The target is a CdiI immunity protein domain-containing protein from Actinomycetes.

Target sequence: MISEGLQDFLTSYCGADEDMAETRRIMQGEAGAYFAPWLKPELDAAIADQSVSPEQARYLMSRRFGNAEEVAEWLAGLRREWFG

Starting nanobody, numbered sequentially along the chain: QVQLQESGGGLVQAGGSLRLSCAGSGRTGDFPFMAWFRQAPGKEREFVSSIVSRSGRPVYRDSVKGRFTIARDNAANAVYLQMNSLKPEDTAVYYCAAYDSSESRDYWGQGTQVTVSS

Computed backbone of the complex, before any changes:
């Protein structure tokens, strides 16, 4: 189960109505460097464990996925884009 | 150019409360992201809480959720951090940050000291 902090982050920064290019710029900037010590391990665990279900992704972000593997692949793309 | 100024820090007993304020000056900009970070002596600066301006949705580190509340006053171009049930481990310099979308950069305040005695 993902932390409440990660749930809040996904809702606030990764929702379907959010500007994902702006989220990327924030995460790649100076403030993002201080997010990373907390956020990167959280994302890595969620990706590895496939712990965000399609239902959770729909609830938290208003995004539709076919299964948990697709959610994990999408998160992995973001993690790679933000943190390499 | 944007300037951020924190205020509201001080010395407080464990279990007490403080309210931090951060106000921007200079041009009226769109800050889609404002946040609080903190740095204890000898430690790395760490994320505490943030708020996305358009949605008003906050994010909290698990260690402060339920005790701290972030709020934004759009009219004052300010962000606040209400800190309740303070613990000695909350002792740190607290920094305000804001992302300015028009310049694609972050601005930081100079920090305000919070000291929680046992």
């Amino acid at each position: 189960m993902i932390s409440e902090g990660l749930q809040d982050f996904l809702t606030s920064y990764c929702g379907a109505d959010e500007d994902m290019a702006e989220t990327r710029r924030i995460m790649q900037g100076e403030a993002g460097a201080y997010f990373a010590p907390w956020l990167k391990p959280e994302l890595d665990a969620a990706i590895a464990d496939q712990s965000v279900s399609p239902e959770q992704a729909r609830y938290l972000m208003s995004r539709r996925f076919g299964n948990a593997e697709e959610v994990a692949e999408w998160l992995a793309g973001l993690r790679r884009e933000w943190f390499g | 150019q944007v300037q951020l100024q924190e205020s509201g820090g001080g010395l407080v007993q464990a279990g007490g409360s403080l309210r931090l304020s951060c106000a921007g000056s200079g041009r009226t900009g769109d800050f889609p992201f404002m946040a609080w970070f903190r740095q204890a002596p000898g430690k790395e600066r760490e994320f505490v809480s943030s708020i996305v301006s358009r949605s008003g949705r906050p994010v909290y580190r698990d260690s402060v959720k339920g005790r701290f509340t972030i709020a934004r006053d759009n009219a004052a171009n300010a962000v606040y951090l209400q800190m309740n049930s303070l613990k000695p481990e909350d002792t740190a310099v607290y920094y305000c940050a804001a992302y300015d979308s028009s310049e694609s950069r972050d601005y930081w305040g100079q920090g305000t000291q919070v000291t929680v005695s046992s």

All structures and changes in binding described here come from computation, and none was measured.

Q: What happens when the binder takes Ser50→Met and Pro58→Asn, both in CDR2?

A: Predicted affinity falls sharply. In the parent, Ser50 hydrogen-bonds to the target's Tyr13, while Pro58 only grazes target Asp8 and Ser12. The variant cannot be placed reliably on the target. Methionine lacks serine's hydroxyl and asparagine lacks proline's rigidity, so either could be responsible. Neither is kept.

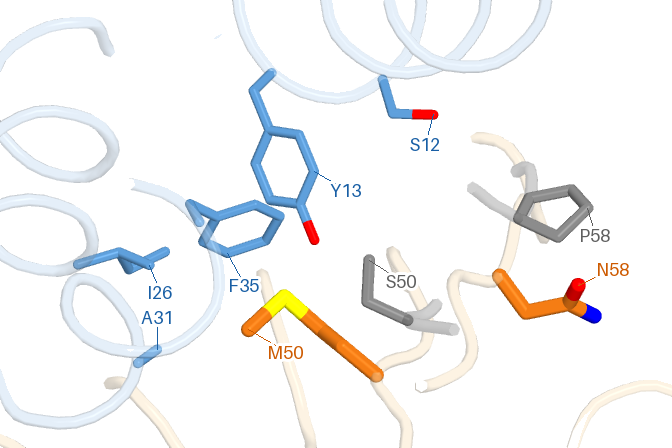
Ser50→Met and Pro58→Asn with target Ser12, Tyr13, Ile26, Ala31 and Phe35, showing old side chains in gray, new ones in orange and target residues in blue. Here and below, any dashes link polar atoms that lie close in one sampled model; only those that persist from model to model count as bonds in the text.

Q: How does Ser101→Leu in the binder's CDR3 fare?

A: The variant is far less likely to bind, by the model. Ser101 lies just within reach of the target's Glu22, and with leucine no dependable complex emerges. A bulky, nonpolar group may be a poor neighbor for that carboxylate, though so faint an original contact hardly explains the loss. Serine stays.

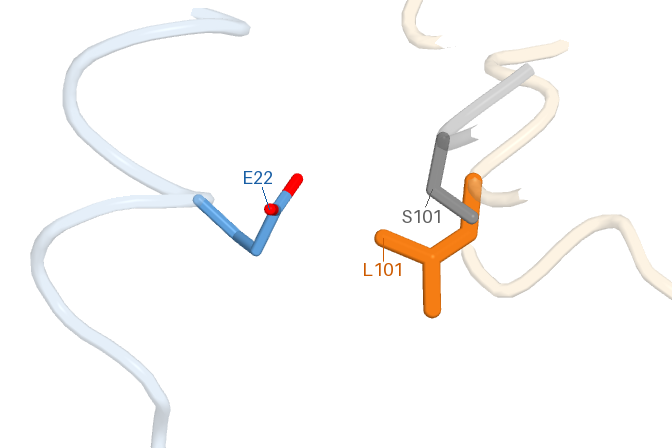
Ser101→Leu beside target Glu22.

Q: What does Val52→Leu do in the binder's CDR2?

A: It is predicted to improve binding. Valine rests against target Ser12 and Tyr13, whereas leucine rests against Tyr13 alone. Elsewhere, binder Lys65 loses its salt bridge to target Glu4. The longer side chain may fit the aromatic ring better, but the contacts show no obvious source of the gain. This variant becomes the parent.

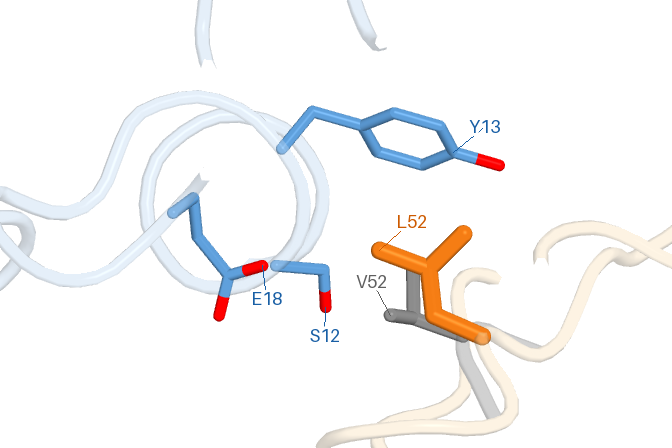
Val52→Leu with target Ser12, Tyr13 and Glu18.

Q: What follows from Leu52→Trp together with Ser55→Gly in the binder's CDR2?

A: The result is a large predicted loss. Where leucine meets only target Tyr13, tryptophan also reaches Ser12, Glu22 and Ile26 and hydrogen-bonds to the Ser12 backbone. Gly55 gives up serine's faint contact with target Glu18.

Binder Arg54 and Arg57 gain salt bridges to target Glu22 and Asp8, respectively, but Arg57 comes off target Ser12 and binder Arg61 leaves target Trp38. The large ring may displace the loop, or glycine may loosen it. Added contacts need not mean a better design, and the parent is retained.

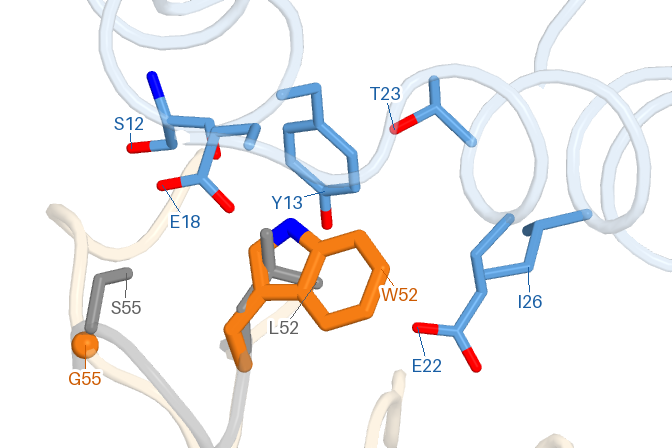
Leu52→Trp and Ser55→Gly with target Ser12, Tyr13, Glu18, Glu22, Thr23 and Ile26.

Q: Suppose the binder's CDR2 carries Arg54→His and Val59→Glu. What changes?

A: Predicted binding is greatly reduced, and the model finds no convincing arrangement for the pair. In the parent, Arg54 forms a salt bridge with target Glu18, and Val59 sits against target Asp8, Phe9 and Tyr13. Histidine is mostly uncharged, while glutamate would bring a negative charge next to an acid and aromatic rings. Either could hurt, and both are dropped.

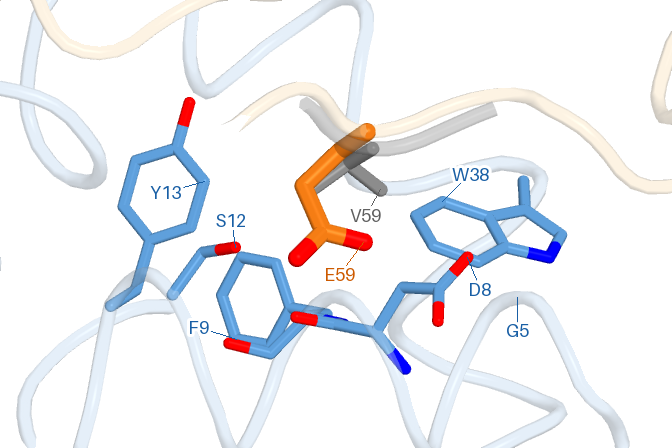
Val59→Glu, laid onto the parent's pose, with target Gly5, Asp8, Phe9, Ser12, Tyr13 and Trp38.

Q: How does the binder respond to Val59→Leu in CDR2 plus Asp106→Asn in CDR3?

A: Its predicted affinity drops steeply. Leu59 touches the same target residues as valine: Asp8, Phe9 and Tyr13. Asn106 removes a like-charge pairing with target Glu30 and still lies against it, but loses aspartate's hydrogen bonds to the backbone of Glu30 and Ala31.

Despite new hydrogen bonds from CDR2, binder Phe37, Phe47 and Asp62 lose their contacts with target Phe35, Trp38 and Gly5, respectively. This suggests that the framework sits less snugly, although the blame cannot be divided between the mutations. The parent stands.

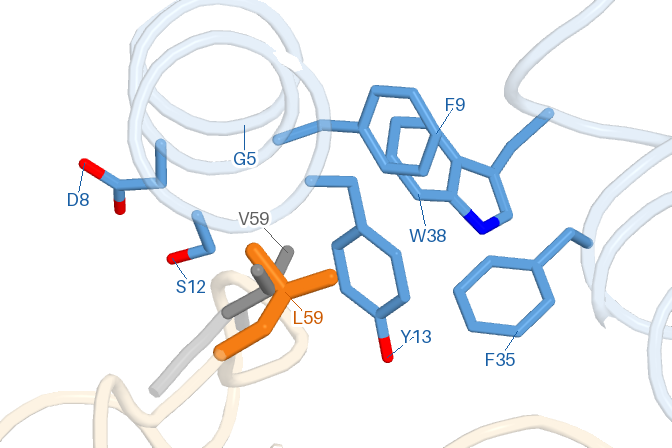
Val59→Leu with target Gly5, Asp8, Phe9, Ser12, Tyr13, Phe35 and Trp38.

Q: What about the binder mutations Phe33→Asn in CDR1 and Asp106→Tyr in CDR3?

A: Together they are predicted to impair binding severely, and the variant has no trustworthy position on the target. The parent's Phe33 covers a hydrophobic patch of target Tyr13, Ile26, Ala31 and Phe35, which a small polar amide would probably fill poorly. Tyrosine, meanwhile, removes the carboxylate that bonds to the backbone of target Glu30 and Ala31. Neither is carried forward.

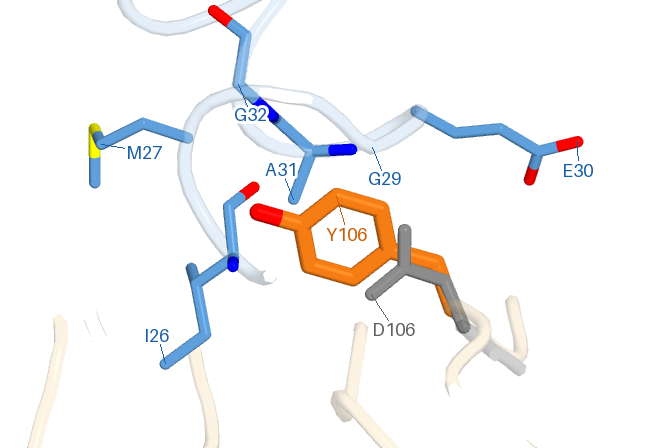
Asp106→Tyr, laid onto the parent's pose, with target Ile26, Met27, Gly29, Glu30, Ala31 and Gly32.

Q: What is the effect of Pro58→Ser alone in the binder's CDR2?

A: By the model, binding becomes much less likely. Both side chains merely brush target Asp8 and Ser12, but binder Arg61 loses contact with target Trp38. Proline restricts the backbone, so its value may lie in holding its neighbors in place. It remains in the parent.

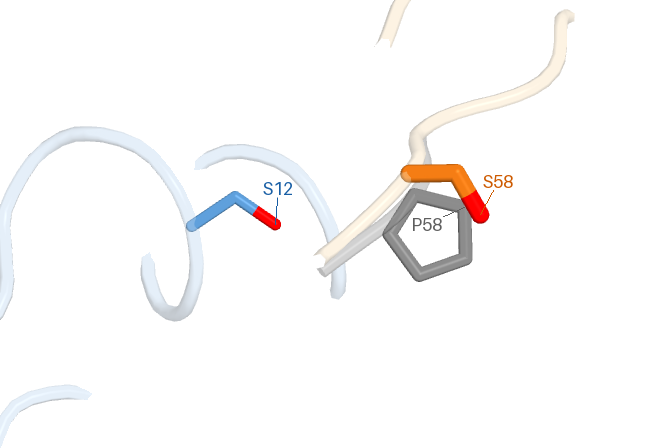
Pro58→Ser beside target Ser12.

Q: How does Pro32→Ala in the binder's CDR1 compare with the parent?

A: Predicted binding is reduced. Alanine lies against target Glu22 just as proline does, so the contacts leave the decline unexplained. The mutation is not kept.

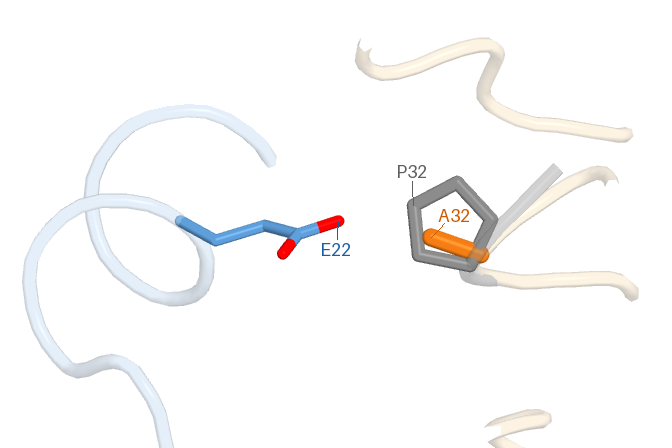
Pro32→Ala beside target Glu22.

Q: What does Arg57→His do in the binder's CDR2?

A: Predicted affinity rises. Arginine lies along target Thr11 and Ser12 and hydrogen-bonds to the Thr11 backbone. Histidine still touches both, adds packing and a hydrogen bond with target Asp8, and bonds to Ser12 through its own backbone.

Binder Ser55 also settles onto target Ser12 with new hydrogen bonds, while binder Asp106 no longer presses against target Glu30. The compact ring plausibly lets CDR2 lie closer to this helix. His57 joins Leu52 in the parent.

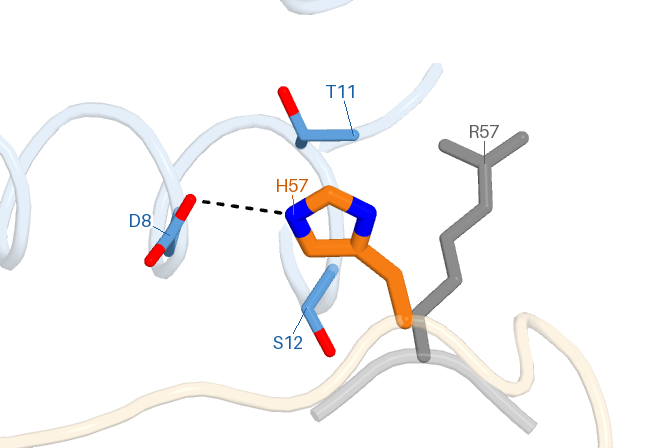
Arg57→His with target Asp8, Thr11 and Ser12.

Q: What comes of Ser50→Arg in the binder's CDR2?

A: A large predicted loss follows, with no credible binding geometry. Serine's small hydroxyl bonds to target Tyr13, and there may be no room for a long, charged side chain. Crowding would also fit the earlier variant containing Met50. Ser50 is retained.

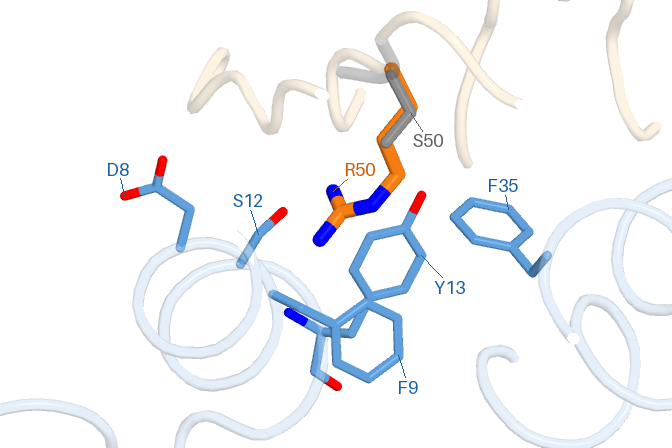
Ser50→Arg, laid onto the parent's pose, with target Asp8, Phe9, Ser12, Tyr13 and Phe35.

Q: How does the binder fare with Pro32→Gly in CDR1 and Arg54→Ser in CDR2?

A: It is more likely to bind, by the model. Gly32 gives up proline's contact with target Glu22, and binder Ser101 now hydrogen-bonds to that glutamate. In this parent, Arg54 bonds to the backbone of target Asp17 and leans on Glu18, whereas Ser54 hydrogen-bonds directly to Glu18. The backbone of binder Tyr60 also gains a bond to target Asp8.

Short hydroxyl side chains may suit these acids, but neither mutation can be credited separately. Both pass into the parent.

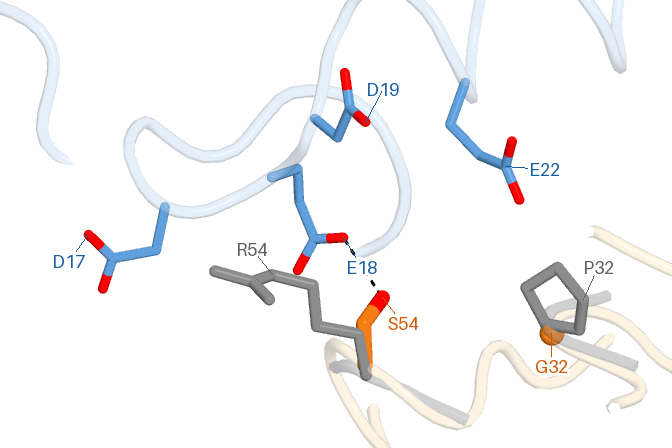
Arg54→Ser and Pro32→Gly with target Asp17, Glu18, Asp19 and Glu22.

Q: What happens with Pro58→Ala in the binder's CDR2 and Asp106→Glu in its CDR3?

A: Predicted affinity falls a long way. Ala58, like proline, scarcely reaches target Asp8. Glu106 keeps the bonds to the backbone of target Glu30 and Ala31 and adds packing on Gly29 and Glu30, but brings its charge close to that of Glu30.

Binder Ser55 loses its bond to the target's Ser12 backbone, and binder Tyr60 its bond to target Asp8. Binder Arg61 leaves target Trp38, as it did with Ser58. Losing proline may be enough, though repulsion could contribute. Both mutations are discarded.

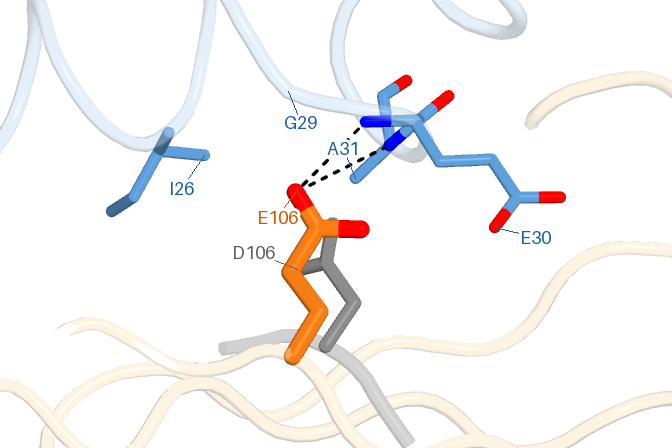
Asp106→Glu with target Ile26, Gly29, Glu30 and Ala31.

Q: What is the result of Leu52→Thr with Ser55→Thr in the binder's CDR2?

A: The pair is predicted to impair binding. Thr52 keeps the contact with target Tyr13 and adds a hydrogen bond to Ser12, but Thr55 only skims target Ser12 and Glu18, losing serine's bonds to Ser12. Binder Phe33 also lifts off target Ala31 and Phe35, and binder Tyr60 loses its bond to target Asp8. Branching near the backbone may fit poorly at either position. The parent is unchanged.

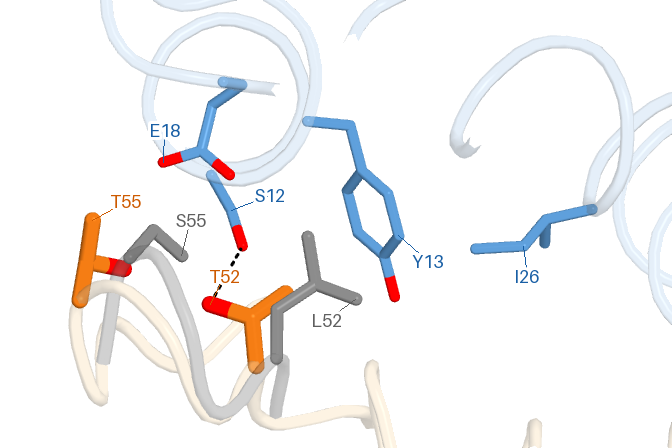
Leu52→Thr and Ser55→Thr with target Ser12, Tyr13, Glu18 and Ile26.

Q: What does Val59→Leu do by itself in the binder's CDR2?

A: Predicted binding is strongly reduced. Leucine keeps valine's contacts with target Asp8, Phe9 and Tyr13 and extends to Phe35 and Trp38. However, binder Ser55 loses its packing and side-chain bond with target Ser12, and binder Tyr60 its bond with target Asp8. The extra length may prop the surfaces apart, which would also fit the earlier Leu59 variant. Valine stays.

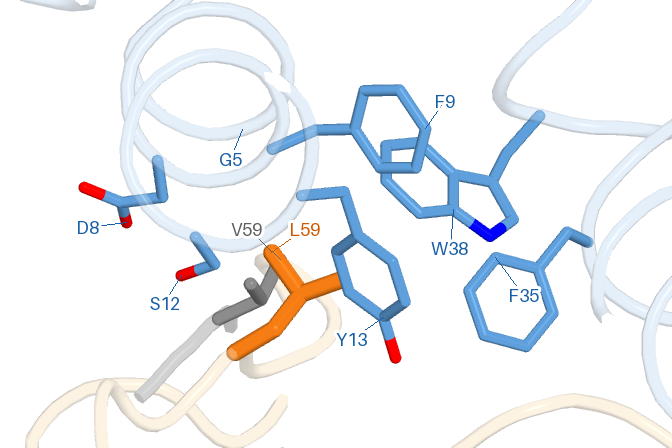
Val59→Leu with target Gly5, Asp8, Phe9, Ser12, Tyr13, Phe35 and Trp38.

Q: What follows from Asp30→Ala in the binder's CDR1 and Ser102→Asp in its CDR3?

A: They bring a predicted gain. Neither position makes lasting contact with the target before or after, and binder Phe33 loses its contact with target Phe35. The interface does not account for the improvement, though an effect on loop shape is possible. Both mutations are kept.

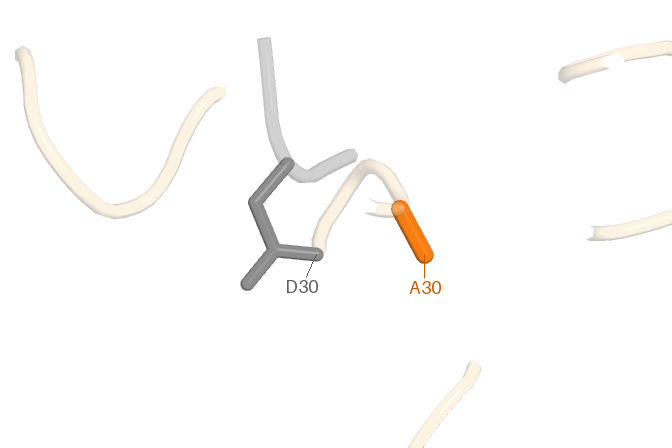
Asp30→Ala, with no target residue near enough to be drawn.

The best design overall carries Asp30→Ala, Pro32→Gly, Val52→Leu, Arg54→Ser, Arg57→His and Ser102→Asp. Its interface is modelled with confidence, and it is predicted to bind far better than the starting nanobody.

Final sequence: QVQLQESGGGLVQAGGSLRLSCAGSGRTGAFGFMAWFRQAPGKEREFVSSILSSSGHPVYRDSVKGRFTIARDNAANAVYLQMNSLKPEDTAVYYCAAYDSDESRDYWGQGTQVTVSS

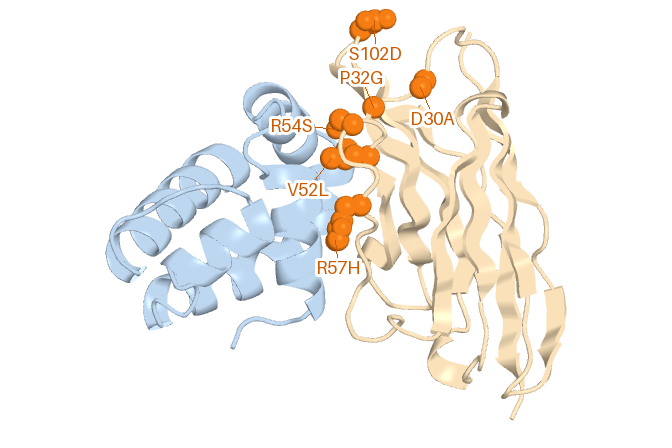
The whole final complex, with the target in pale blue, the binder in pale orange and side chains that differ from the start as orange spheres.

Against this target, the predictions favor hydrophobic cover for its helices. Binder Leu52 and Val59 meet target Tyr13, and binder Phe33 covers target Ile26 and Ala31. The framework's Phe37, Phe47 and Trp108 share the target's aromatic patch of Tyr34, Phe35 and Trp38.

Around these, the predictions favor compact hydrogen-bonding side chains. Binder Ser50 pairs with target Tyr13, Ser54 with Glu18, Ser55 with Ser12, His57 with Asp8, Ser101 with Glu22, and Asp106 with the backbone of Glu30 and Ala31. Binder Pro58 appears to matter for shape.

The changes to avoid in the binder, by the model, are bulk at positions 50 and 101, anything longer than valine at 59, and loss of proline at 58. Tryptophan or threonine at 52 and replacements of Phe33, Ser55 or Asp106 also look unfavorable, though these appear only in paired mutations.